# Reading a minibinder's interface with a Lon N-terminal domain

The binder covers a stretch of β-strand and the neighbouring loops and helices on its target, a Lon N-terminal domain-containing protein from Acidimicrobiia. All structures here are computed, and every verdict on binding comes from a prediction, not a measurement.

Target sequence: MTEHSKPFRKETPMFPLGSVLFPGATLPLNIFEGRYRSLAQRCVRDAEPFGVVLIEKGHEVGGGDIRSSVGCLARILEHRAFPDGRWALLVRGESRILVDEWLDDDPYPKAVITDFPDDAGELSMDRCMEVLKRLTTLTVDAKSAGYEVPIIDAEALAVGVDAEELGYRIAHLTPSGSFDRQRILTRRNCAERLNCIEELVVGLEEVLEATRGNL

Starting 67-residue minibinder: MYYLIVFDEEDGKIYPSDDENDAEKFEEVYILKGRTEEEFIEAFKEIAKEYEEGGKLKKKFIEVFEE

Predicted structure:
Amino acid sequence: MTEHSKPFRKETPMFPLGSVLFPGATLPLNIFEGRYRSLAQRCVRDAEPFGVVLIEKGHEVGGGDIRSSVGCLARILEHRAFPDGRWALLVRGESRILVDEWLDDDPYPKAVITDFPDDAGELSMDRCMEVLKRLTTLTVDAKSAGYEVPIIDAEALAVGVDAEELGYRIAHLTPSGSFDRQRILTRRNCAERLNCIEELVVGLEEVLEATRGNL
Amino acid sequence: MYYLIVFDEEDGKIYPSDDENDAEKFEEVYILKGRTEEEFIEAFKEIAKEYEEGGKLKKKFIEVFEE
Repeated sequence: MTEHSKPFRKETPMFPLGSVLFPGATLPLNIFEGRYRSLAQRCVRDAEPFGVVLIEKGHEVGGGDIRSSVGCLARILEHRAFPDGRWALLVRGESRILVDEWLDDDPYPKAVITDFPDDAGELSMDRCMEVLKRLTTLTVDAKSAGYEVPIIDAEALAVGVDAEELGYRIAHLTPSGSFDRQRILTRRNCAERLNCIEELVVGLEEVLEATRGNL
Repeated sequence: MYYLIVFDEEDGKIYPSDDENDAEKFEEVYILKGRTEEEFIEAFKEIAKEYEEGGKLKKKFIEVFEE
């Protein structure tokens, strides 16, 4: 078959979003606009994922959104169609993607994408656990200081996953904005993501310590 | 971790966010602090269901999640 011997141009439905989706993360969505209802209908019918990319929040001339070129495939885990054509979806991030080319909408955004796997960086469960412990300690300290934060169950988070999966789970749980989450998603490998996450956690520790000093 | 629920009526989407700037950008945003991921997802489903059935969220549901 010749299609395995050359780059394959696959048209993928795309769902630009104001939030970053990491591999392994669960994302609830509701859809009540006509073109994205068509996206949901197709992806459910064909049991195919769609791509999620961040709508970059910045100032631009001429209107329209600016979209990141690194995103994540979303696979539908649960779906419900309502009588009026709206959709409720629960998706899971599957794997990272690169957008090679945006295509004309028909009727939803579409793109040619390729897989964006990690390069040959080091995978270390010990390093994952080190960063996770630091994050967990931060959340305990923040809670003690009066912030409303959830408790992280580090043991539950690490059950049955490898370092790459755990690294993404840690990223998902780390307090951050869309800019920082997109930076994490774009790192070339798990070690670089963990470095980025740790920098964020250190920054949050410093903010918390300064706040406690004032209280 | 997500703690905001954003109503983007222009694009016809309801989605989770953790970007505090979204509270200023969008007219309808709900804040759910101190929730685990499972608790947030369940709250999201309840909020989105009530929106779909009535077109607006009930104030009592917001009050429960604002702590």

Each mutant is made from, and compared with, the reference, meaning the best design so far. Residues belong to the binder unless marked as the target's.

## The loops and the pairing strand

Problem: Is predicted binding preserved, improved, or reduced following Y2->M/R35->L/E37->T/E67->H?

Solution: Greatly reduced, and no reliable complex emerges. Loop residue Y2 normally rests against target L27 and H172 and hydrogen-bonds to the backbone of target V20. Methionine has neither ring nor hydroxyl, making it the likeliest cause, since the other three positions only graze the target.

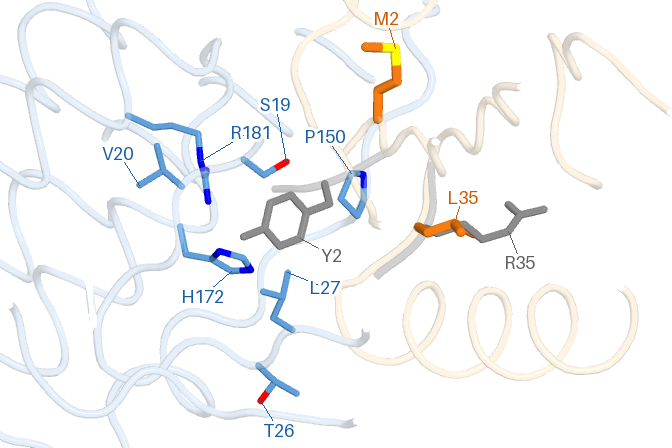
Y2->M/R35->L is overlaid on the reference pose near target V20, L27, P150 and H172, with old side chains gray, new ones orange and target residues blue. Dashes in these pictures mark polar contacts in a single prediction; the text counts only contacts that most of the models share.

Problem: Is E9->K/D18->S/Y51->F predicted to be deleterious to binding?

Solution: Yes, severely, leaving the binder's placement uncertain. In the reference, loop residue D18 forms a salt bridge with target R181, which neutral serine cannot reproduce. Y51 lies against target F32 and E9 skims it, so those changes may also contribute.

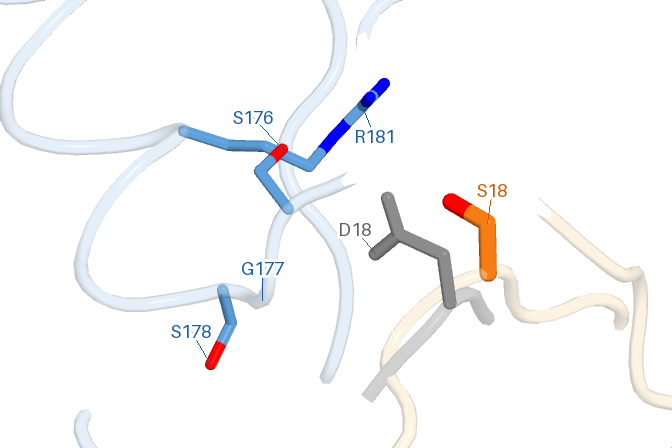
D18->S is overlaid on the reference pose beside target S178 and R181.

Problem: How does K13->I/D18->F/G34->I compare with the reference in predicted affinity?

Solution: It falls short, and it docks differently. Strand position 13 leaves target F15, P16 and Y36 for target F82. F18 trades the salt bridge for packing against target L27 and P28, while position 34 loses its backbone hydrogen bond to target E148. The added hydrophobic groups may favor this other arrangement.

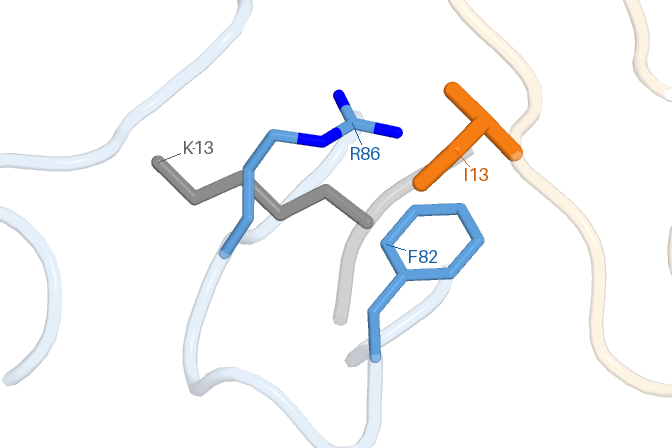
K13->I appears near target F82 and R86, with the old binder overlaid on the new pose.

## The helices and nearby loops

Problem: Does D8->H/E10->D/K33->L/F44->V preserve, improve, or reduce modelled binding?

Solution: It reduces it sharply, with no dependable docking. F44, in helix 2, ordinarily covers target P28 and L29, and valine may be too short to do so. K33's contact with target E148 is also at stake, so the blame cannot be assigned.

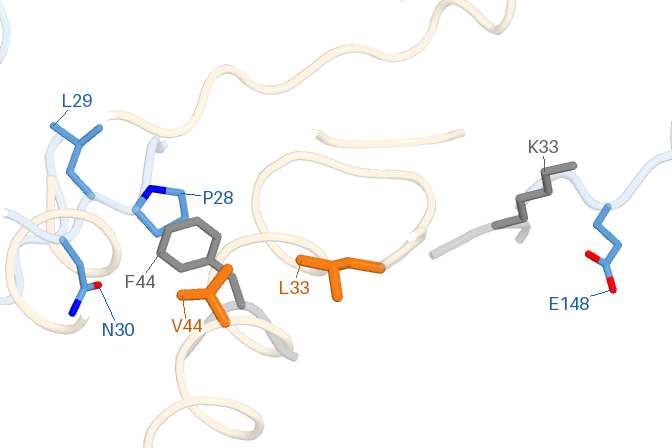
K33->L/F44->V is overlaid on the reference pose near target P28, L29 and E148.

Problem: Is D18->V/K33->R/E52->R expected to harm binding?

Solution: Yes, greatly, and no trustworthy complex is found. Valine removes the charge that pairs with target R181. In the reference, E52 of helix 2 hydrogen-bonds to target N30 and meets target F82 and R86, so an arginine there could face repulsion.

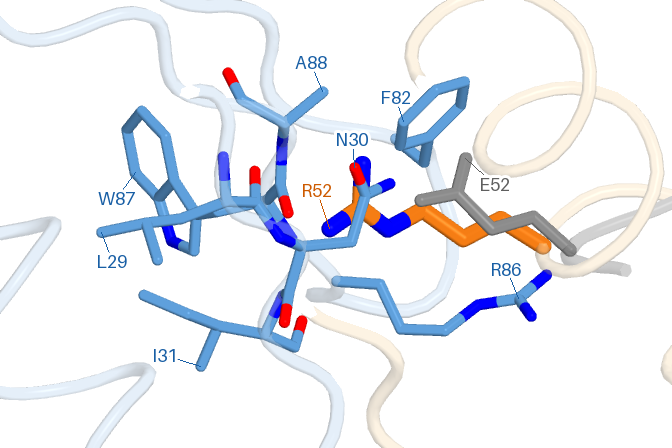
E52->R is overlaid on the reference pose among target N30, F82 and R86.

Problem: Where does D22->L/R35->F/K45->E stand against the reference in computed affinity?

Solution: It outperforms the reference and replaces it. In helix 1, position 22 exchanges a salt bridge with target K57 for packing against target G18, whose backbone gains hydrogen bonds from Y15 and S17. A closer fit to this loop plausibly outweighs the loss of K45's salt bridge to target E78 and of two E52 interactions. Position 35 still only brushes target P150.

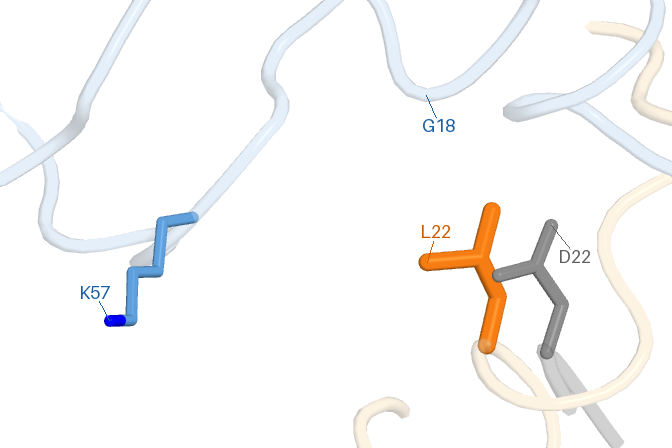
D22->L is shown with target G18 and K57.

Problem: Is predicted binding preserved, improved, or reduced following F35->L/F44->L/F65->I?

Solution: Greatly reduced, with no convincing placement. Of these three phenylalanines, only F44 makes substantial contact, spanning target P28, L29 and N30. Both smaller replacements at 44 accompany large losses, suggesting that the broad ring matters, although neither is tested alone.

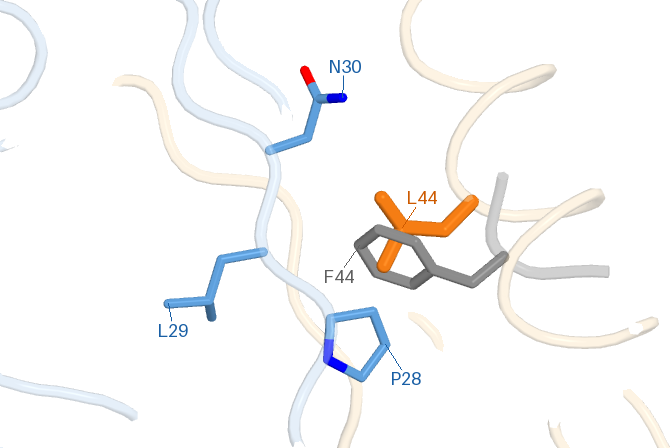
F44->L is shown with target P28, L29 and N30.

## The pairing strand and its flanks

Problem: Is K13->V/G34->Y/F65->E deleterious to modelled binding?

Solution: Yes, strongly. V13 keeps target F15 and reaches target L29, but gives up target P16, L17 and Y36. Y34 loses glycine's backbone bond to target E148, and E65 puts a like charge near that same glutamate. Elsewhere, Y2 releases target V20 and L27.

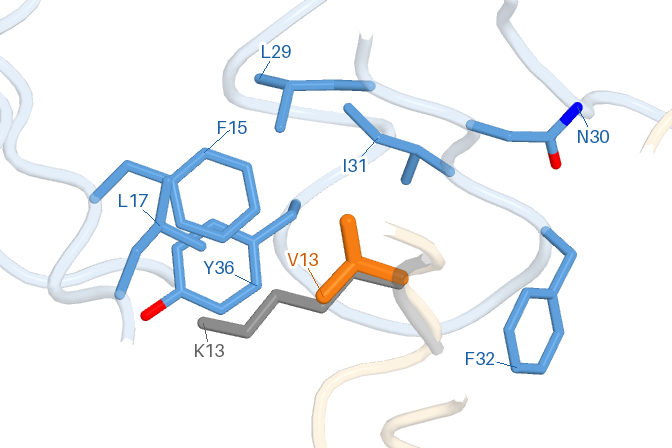
K13->V is shown with target F15, L17, L29 and Y36.

Problem: How does K13->V/I41->L/E46->K compare with the reference in predicted affinity?

Solution: It comes out ahead and becomes the reference. The contacts explain this poorly: V13 retains only target F15, L41 in helix 2 retains only target P28, and K46 has no lasting partner. E52 does recover target N30 and F82. Since valine is tolerated at 13, the previous loss probably arises at 34 or 65.

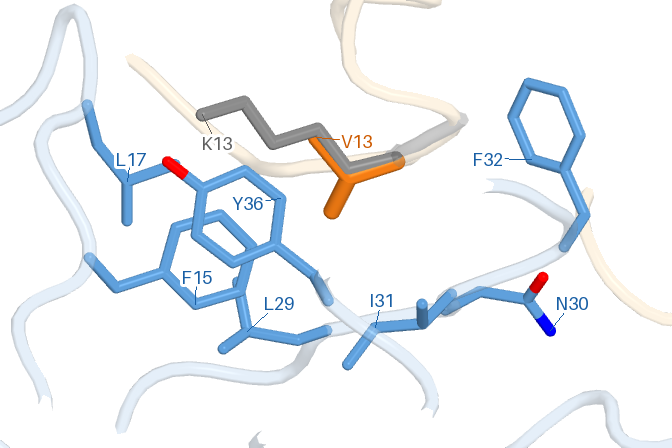
K13->V is shown with target F15, L17 and Y36.

Problem: Does I14->L/E39->K/Y51->I preserve, improve, or reduce computed binding?

Solution: It reduces it. L14 maintains backbone pairing with target N30 but loses isoleucine's packing against target F32, perhaps because it branches at a different carbon. I51 still touches that ring, and position 39 has no steady partner. G12's backbone bond to target E33 also disappears.

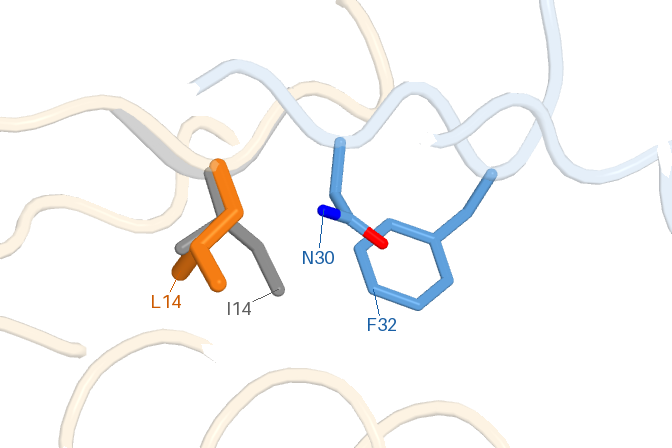
I14->L is shown with target N30 and F32.

## The amino terminus and the loop after the strand

Problem: Is Y2->E/D18->L/F26->Y predicted to be deleterious to binding?

Solution: Yes, highly. E2 loses all of tyrosine's steady contacts, and neighbouring M1 loses its backbone bond to target H172. Uncharged L18 merely grazes target R181. Y26 gains contact with target K57, apparently too little to compensate.

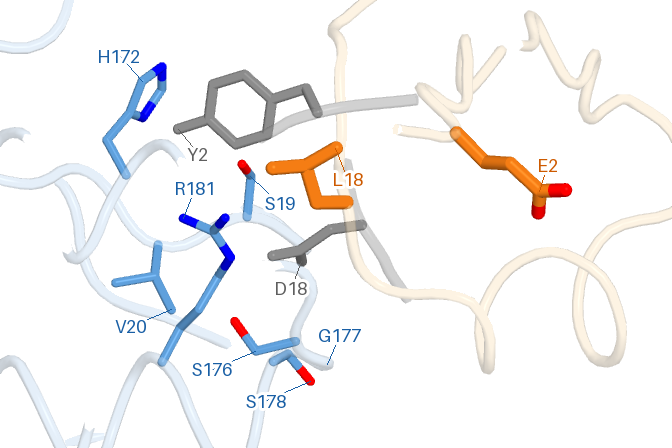
D18->L/Y2->E is shown with target V20, H172 and R181.

Problem: How does the expected affinity of Y15->F/D18->E/K25->R/F35->Y compare with that of the reference?

Solution: It is higher, and all four changes carry forward. Glutamate is one carbon longer than aspartate, and E18 hydrogen-bonds to target S178 and the backbone of target V20 while nestling against target S19, G177 and R181. The salt bridge is gone, so the extra reach may be what helps. R25 adds a hydrogen bond to the backbone of target K57 and could share the credit. F15 gives up tyrosine's bond to target G18 but still packs there, and Y35 remains peripheral.

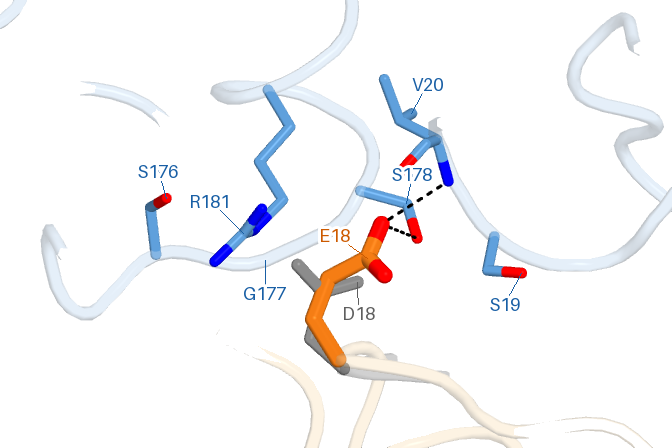
D18->E is shown with target S19, V20, S178 and R181.

Problem: Is modelled binding preserved, improved, or reduced following Y2->K/V13->Y/E18->Q?

Solution: Reduced. K2 finds no stable partner, M1 detaches from target H172, and Q18 replaces glutamate's network with a hydrogen bond to target R181. Y13 spreads over target F15, L17, I31 and Y36, yet this wider packing does not rescue the mutant.

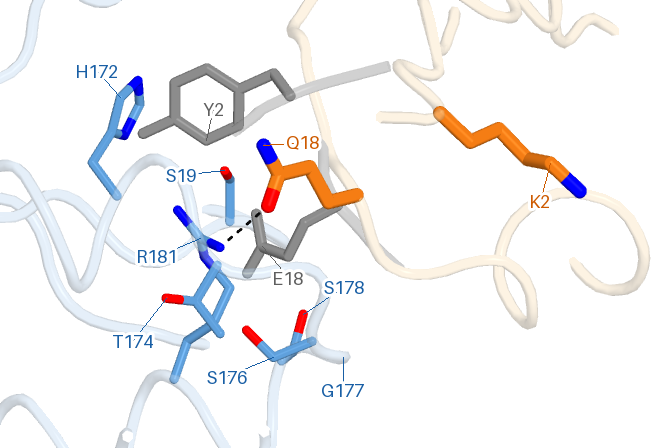
E18->Q/Y2->K is shown with target S19, H172, S178 and R181.

## Around target N30 and F32

Problem: Is D11->N/I14->L/Y51->V expected to harm binding?

Solution: Yes, it is deleterious. Neutral N11 forfeits a loop salt bridge with target K57. L14 keeps its backbone bond but packs against neither target N30 nor target F32, while V51 still reaches the latter. Leucine again seems a poorer fit at 14, though both mutants carrying it also remove the ring at 51.

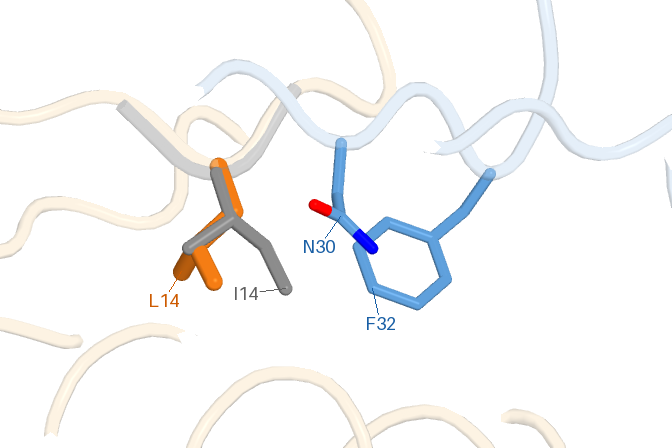
I14->L is shown beside target N30 and F32.

Problem: Where does G12->R/E18->R/K33->N/E52->N stand against the reference in predicted affinity?

Solution: It falls far short, with no credible bound arrangement. G12 normally pairs with the backbone of target F32 and E33, where arginine may crowd the strands. R18 would bring positive charge toward target R181, and N52 may be too short to reach target N30.

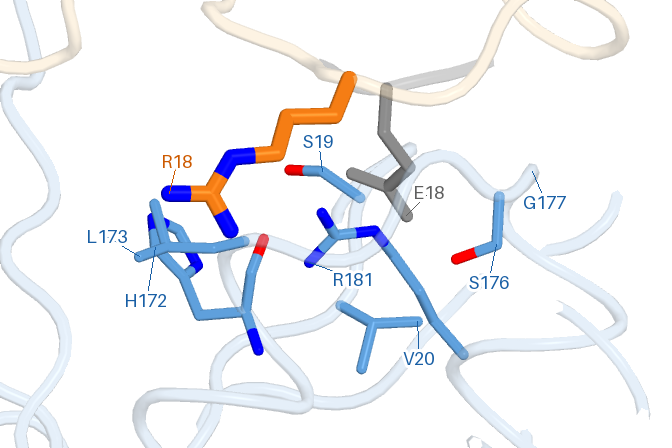
E18->R is overlaid on the reference pose near target S19, V20 and R181.

## The whole interface

The best design is the Y15->F/D18->E/K25->R/F35->Y mutant, which inherits V13, L22, L41, E45 and K46. It is predicted to bind far better than the start.

Final sequence: MYYLIVFDEEDGVIFPSEDENLAERFEEVYILKGYTEEEFLEAFEKIAKEYEEGGKLKKKFIEVFEE

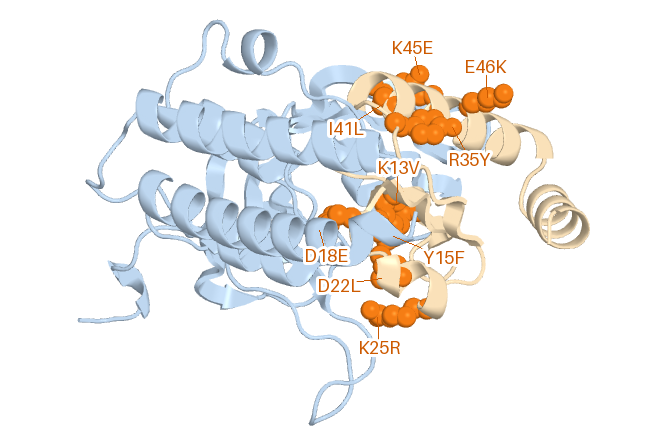
The final complex shows the target in pale blue and the binder in pale orange, with side chains that differ from the start as orange spheres.

The predictions favor a binder strand that pairs with the backbone of target N30, F32 and E33, using glycine at 12 and isoleucine at 14, while valine suffices at 13. They favor aromatic rings around it: Y2 between target L27 and H172, F44 over target P28 and L29, and possibly Y51 on target F32. The preferred design also has glutamate at 18 for hydrogen bonding to target V20 and S178, glutamate at 52 beside target N30 and R86, leucine at 22 against target G18, and arginine at 25 reaching the backbone of target K57.

The predictions disfavor losing the ring at 2 or 44, placing a neutral or positive residue at 18 or 52, and adding bulk at G12 or G34. Because every mutant combines several changes, each of these preferences remains an inference.